Mutating a minibinder against an HK97 gp10 family phage protein

The target, an HK97 gp10 family phage protein, had this sequence: MAKSRLKIKIEGADDVLRAFDRFDKASRENLRSTVRKNANALRKAIKNRAPVDSGNLRDSIAAKYDKDGLGADVGPTKPKGSHAHLLEFGTVKMPARPFITPSAEEQRPKYLDDVRKAVKGAIP

The starting binder, 67 residues long, had this one: MSLEELEKKAEEKIEELGKKFPKEGEKGKEAYEAVKNVEEPEEEKKKLFEILMFQIELVKKKEEAKQ

The site lay mainly on two helical stretches of the target, one bearing Val16, Phe20 and Phe23, the other Leu112 and Val119. Charged residues such as Arg22, Asp24 and Arg116 bordered this hydrophobic surface. The binder met it chiefly with its second and third helices and the loop between them. Every structure and binding effect here was computed, and none was measured.

1. The first mutant combined E44Y and Q55L in the binder's third helix, and it scored far below the starting design. Glu44 had made no steady contact, while Gln55 had rested against the target's Phe20, Phe23 and Val119. The mutant could not be placed reliably on the target, and neither mutation could be blamed individually.

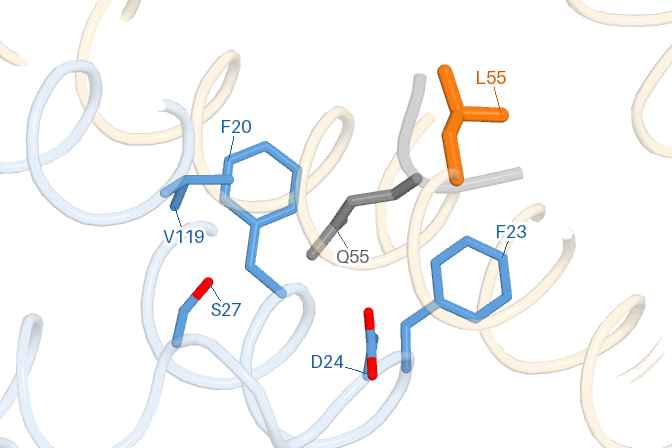
Q55L overlaid on the earlier pose near target Phe20, Phe23 and Val119, with the old side chain gray, the new one orange and target residues blue. Here and below, any dashes link polar atoms that lie close in one sampled model; some don't hold up in repeat predictions, and the text doesn't count them.

2. Pairing G28A in the second helix with K45L in the third gave a large predicted loss. Gly28 had only grazed the target's Phe23, and alanine now pressed against it, while position 45 stayed clear of the target. Binder Val38 lost target Val16. The added methyl group may have shifted the fit, though the two mutations were not separated.

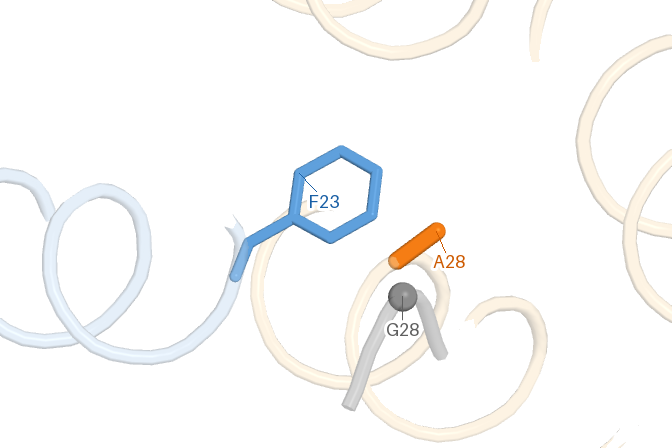
G28A beside the target's Phe23.

3. With G28V alone, predicted binding was much weaker, and no reliable pose emerged. Valine puts a branched side chain where glycine has only a hydrogen. Together with the previous mutant, this suggested that the target's Phe23 left little room at position 28.

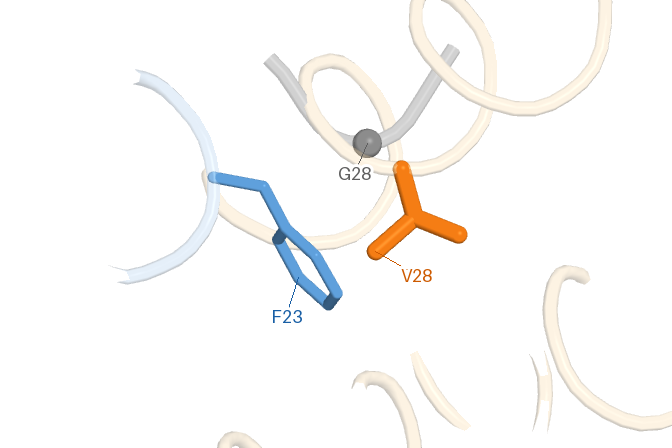
G28V and the target's Phe23.

4. I56L, in the third helix, ranked worse than the starting design. Both isomers touched the target's Phe23. Elsewhere, binder Ile51 gained target Phe20 and binder Lys27 lost target Arg22. The shape of the side chain seemed to matter, but the contacts offered no clear explanation.

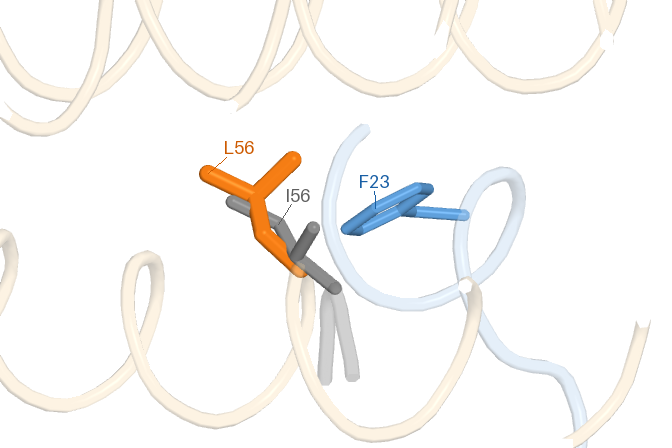
I56L next to target Phe23.

5. A31Y in the second helix, together with I51E in the third, was predicted to be strongly deleterious. Ala31 had sat against the target's Ala19 and Phe20, and Ile51 against its Val119 and Lys120. The mutant had no dependable pose. Either a bulky ring in a tight spot or a charge on a nonpolar surface could have been responsible.

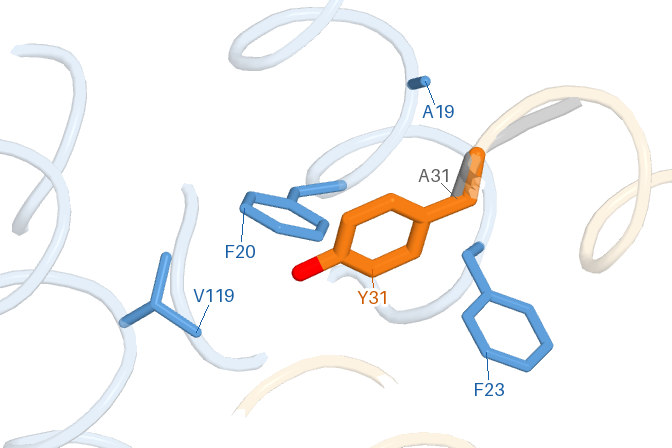
A31Y superimposed on the earlier pose, with target Ala19, Phe20, Phe23 and Val119.

6. K27R, in the second helix, brought a predicted loss. Lysine had lain against the target's Arg22 and Phe23. Arginine kept Phe23 but put its positive charge close to Arg22, so repulsion was a plausible cost. Binder Lys47 also lost its contact with target Arg116.

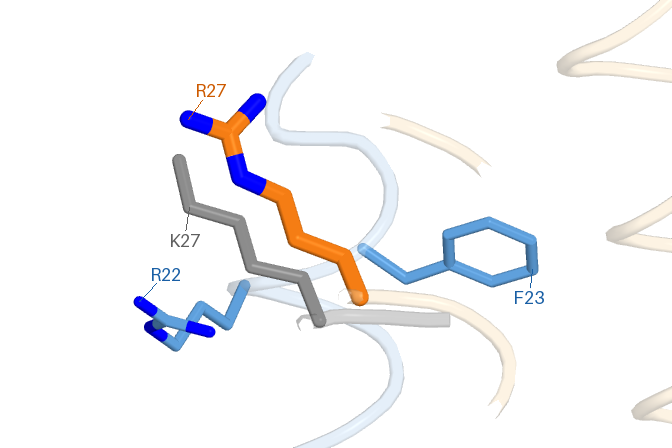
K27R near the target's Arg22 and Phe23.

7. The third-helix pair L48Y and I51F scored far below the starting design. Leu48 had just brushed the target's Phe20 and Leu112, and Ile51 had met its Val119 and Lys120. No convincing pose was found. Two aromatic rings a turn apart may have overfilled the space, though either might have done so alone.

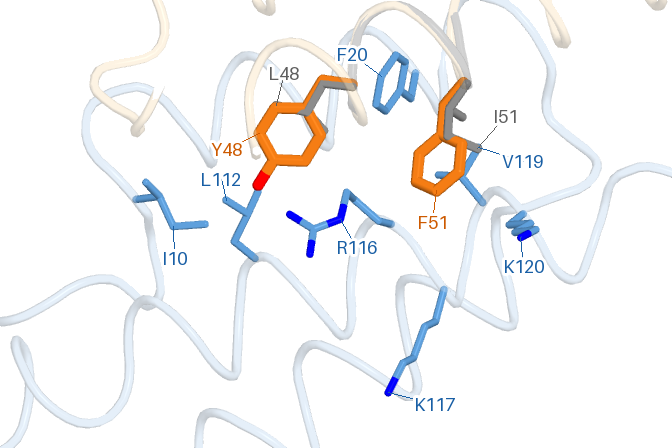
L48Y and I51F laid over the earlier pose, near target Phe20, Leu112, Val119 and Lys120.

8. I51E by itself also ranked far worse, again without a trustworthy pose. Glutamate might seem a good partner for the target's Lys120, but isoleucine had also covered its Val119, and burying a carboxylate there was probably costly. This mutation sufficed for a loss like that of mutant 5, leaving the effect of A31Y unknown.

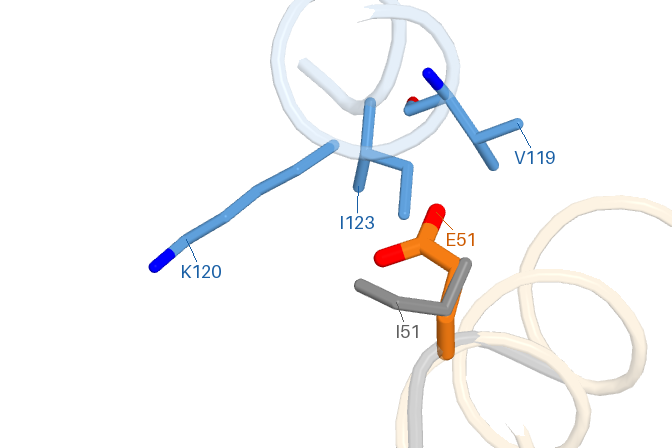
I51E placed on the earlier pose beside target Val119, Lys120 and Ile123.

9. Predicted binding was weaker with L17T, in the first helix. Leucine had reached the target's Phe23, whereas the shorter, more polar threonine made no lasting contact. Several other contacts shifted too. The simplest reading was that the ring had lost part of its hydrophobic cover.

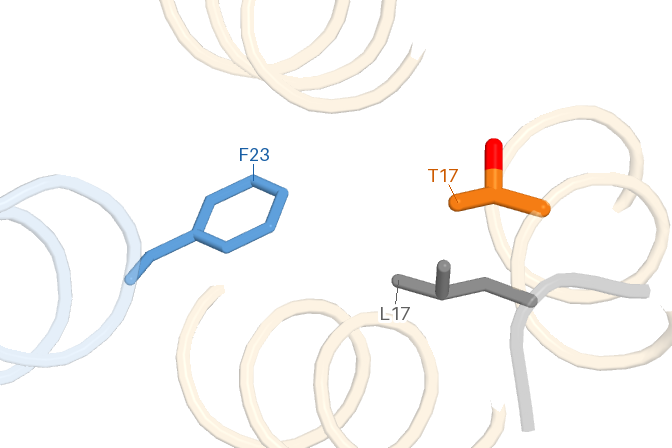
L17T with the target's Phe23.

10. E39K in the loop and E44N in the third helix together gave a predicted gain. Neither glutamate had held a steady contact. Now Lys39 brushed the target's Asp14, and Asn44 settled against its Leu112. Binder Lys47 left the like-charged target Arg116 for Leu112 and a salt bridge with Asp113, while binder Ile51 gained target Phe20. Removing negative charge near the target's aspartates may have helped, though the credit belonged to the pair. Both mutations were carried forward in the best design so far.

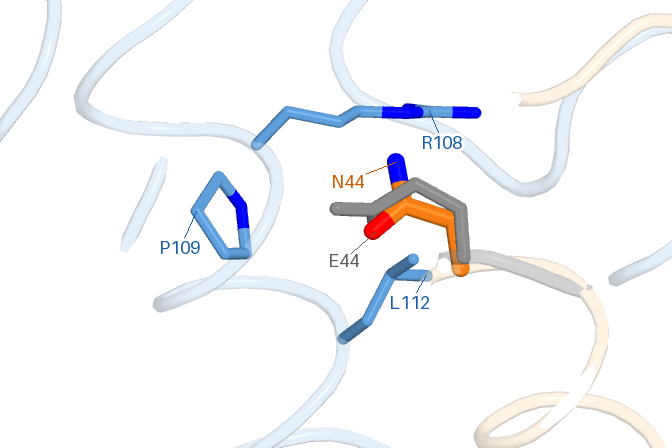
E44N near target Arg108, Pro109 and Leu112, with the old binder overlaid on the new pose.

11. A34L in the second helix plus I51M in the third scored far below that new design. Ala34 had touched the target's Val16, but leucine met its Asp15 instead, a poor partner for a nonpolar group. Methionine kept isoleucine's contacts with target Phe20, Val115 and Arg116, yet lost Val119. Either change could have loosened the packing.

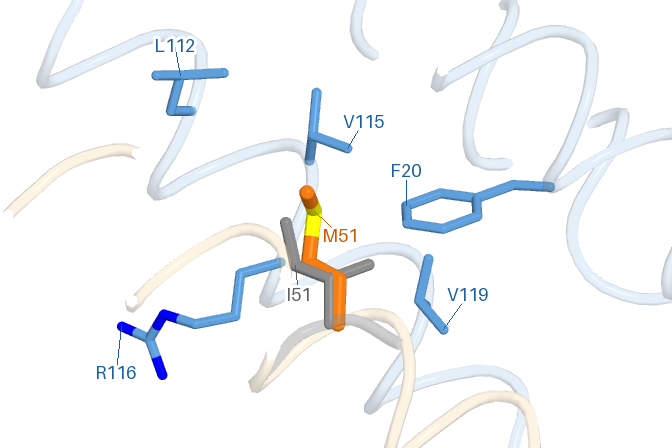
I51M among target Phe20, Val115, Arg116 and Val119.

12. F54N, in the third helix, was predicted to be deleterious. The phenylalanine had spread across the target's Arg116, Lys120 and Ile123, while asparagine hardly reached Lys120. The salt bridge from binder Lys47 to target Asp113 also disappeared. Arginine and lysine have long nonpolar stems, which probably suited a broad ring better than a small amide.

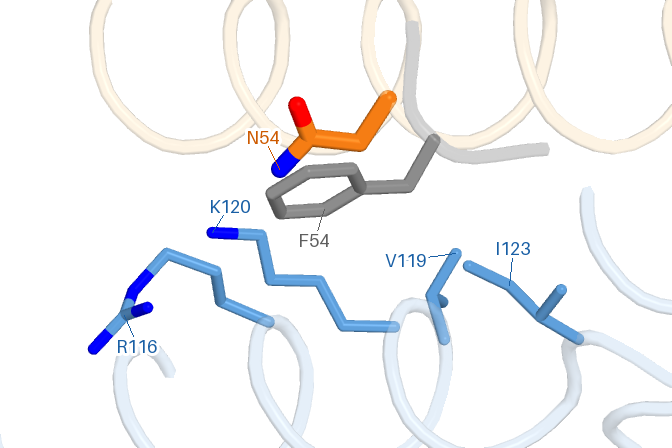
F54N facing the target's Arg116, Lys120 and Ile123.

13. Combining L48F with F54N produced a large predicted loss. Leu48 had touched the target's Phe20, and phenylalanine added its Val16 and Leu112, while Asn54 again gave up the old ring's contacts. Since F54N alone had cost less, L48F appeared to add to the damage, perhaps by crowding. More contacts did not mean a better fit.

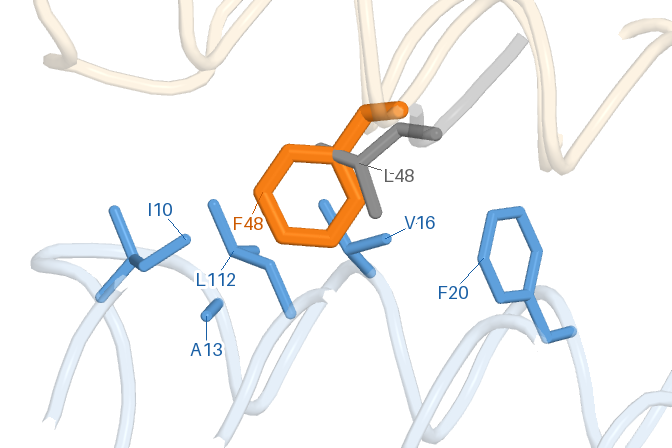
L48F surrounded by target Val16, Phe20 and Leu112.

14. V35I, in the second helix, ranked worse than the best design so far. Isoleucine kept valine's contact with the target's Phe20 and added Val16. However, binder Ala31 lost target Phe23, and binder Phe54 lost target Arg116. The extra carbon may have nudged an already snug interface apart.

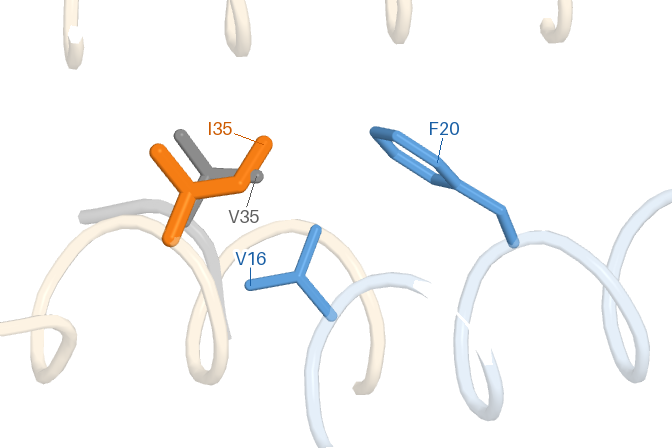
V35I against the target's Val16 and Phe20.

15. E40G, in the loop, was predicted to be neutral and was not kept. Glutamate had by now formed a salt bridge with the target's Arg108, and glycine made no steady contact. That bridge apparently contributed little, as is common for ion pairs exposed to water.

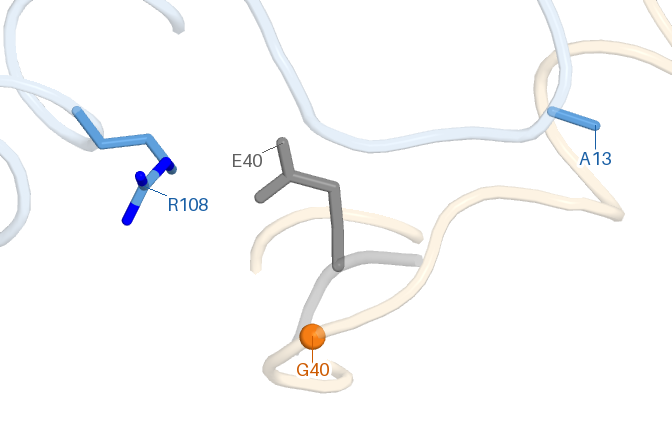
E40G with target Ala13 and Arg108.

16. With Q55M, in the third helix, predicted binding was stronger. Glutamine had hydrogen-bonded to the backbone of the target's Phe20. Methionine gave up that bond but stayed against target Phe20, Phe23 and Val119, and binder Lys62 regained a salt bridge with target Asp24. A flexible, nonpolar chain likely suited this hydrophobic cluster better than an amide did. Leucine had been tried here only alongside E44Y, so it offered no clean comparison. Q55M joined the best design so far.

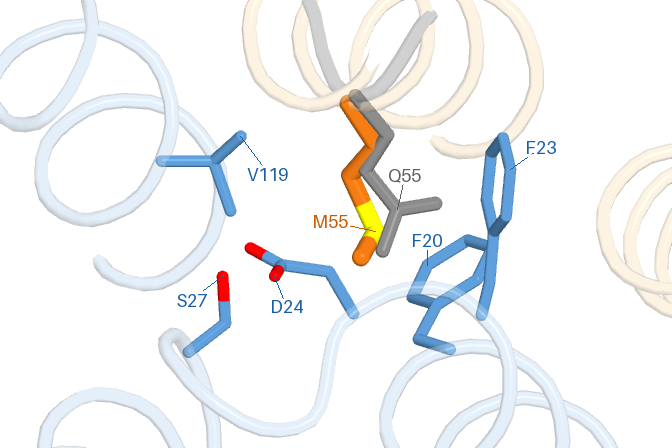
Q55M amid target Phe20, Phe23, Asp24 and Val119.

17. K62R, late in the third helix, scored level with the best design so far. Arginine preserved the salt bridge to the target's Asp24 and added a contact with its Ala26. Either positive side chain seemed adequate, and lysine stayed.

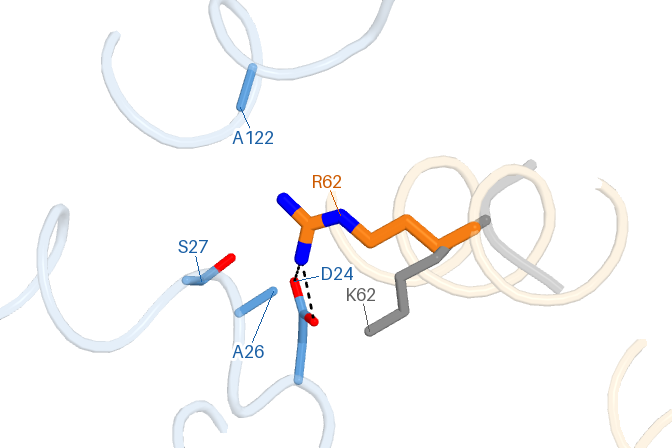
K62R near the target's Asp24 and Ala26.

18. E24Q, in the second helix, was predicted to be beneficial. Glutamate and glutamine alike only skimmed the target's Phe23, and the sole addition was closer packing of binder Lys62 against target Asp24. The contacts did little to explain the gain, though removing a negative charge may have acted at a distance. The mutation was retained.

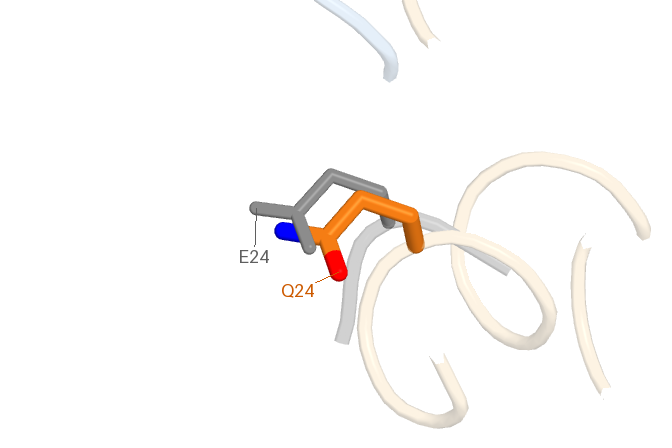
E24Q, with no target residue close enough to be drawn.

19. L52V with F54E, both in the third helix, scored below the best design so far. Leu52 had lain against the target's Phe20 and Phe23, but valine only grazed its Val16. Glu54 touched target Val119 and Lys120 while losing the ring's contacts with Arg116 and Ile123. Binder Ile14 and Leu17 also came away from target Phe23. Reduced hydrophobic packing was a likely cause, though the two mutations could not be disentangled.

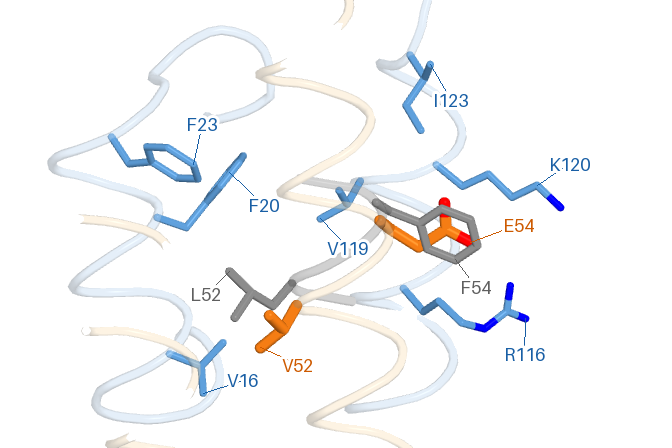
L52V and F54E with target Val16, Phe20, Phe23, Lys120 and Ile123.

The best design overall was mutant 18, carrying E24Q, E39K, E44N and Q55M. It ranked far better than the start, and its interface was predicted with confidence. Its sequence was: MSLEELEKKAEEKIEELGKKFPKQGEKGKEAYEAVKNVKEPEENKKKLFEILMFMIELVKKKEEAKQ

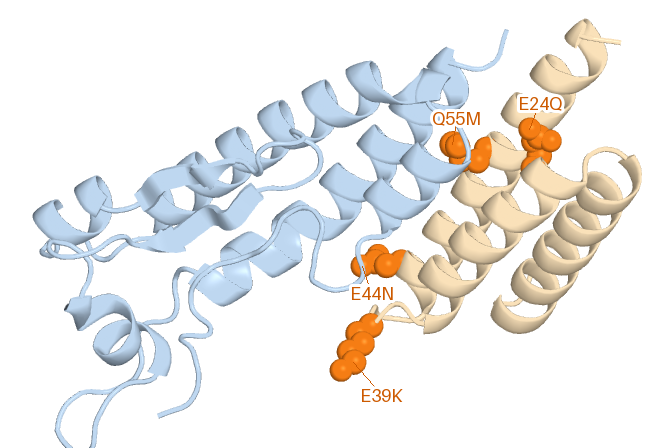
The final complex, with the target pale blue, the binder pale orange and side chains that differ from the start as orange spheres.

Above all, the predictions favored closely fitted nonpolar cover for the target's Phe20, Phe23 and Val119. The binder supplied it through Leu17, Ala31, Val35, Ile51, Leu52 and Ile56, with a flexible methionine at 55. An aromatic ring at 54 suited the target's Arg116, Lys120 and Ile123.

Around that core, the predictions favored less negative charge on the binder, with glutamine at 24 and the pairing of Lys39 and Asn44. Binder Lys47 faced target Asp113, and either lysine or arginine at 62 served target Asp24, while the salt bridge from position 40 was dispensable.

The changes to avoid, by these predictions, were added bulk at Gly28, Val35 and probably Leu48, a charge at 51, small polar residues at 17 or 54, and arginine at 27 beside the target's Arg22.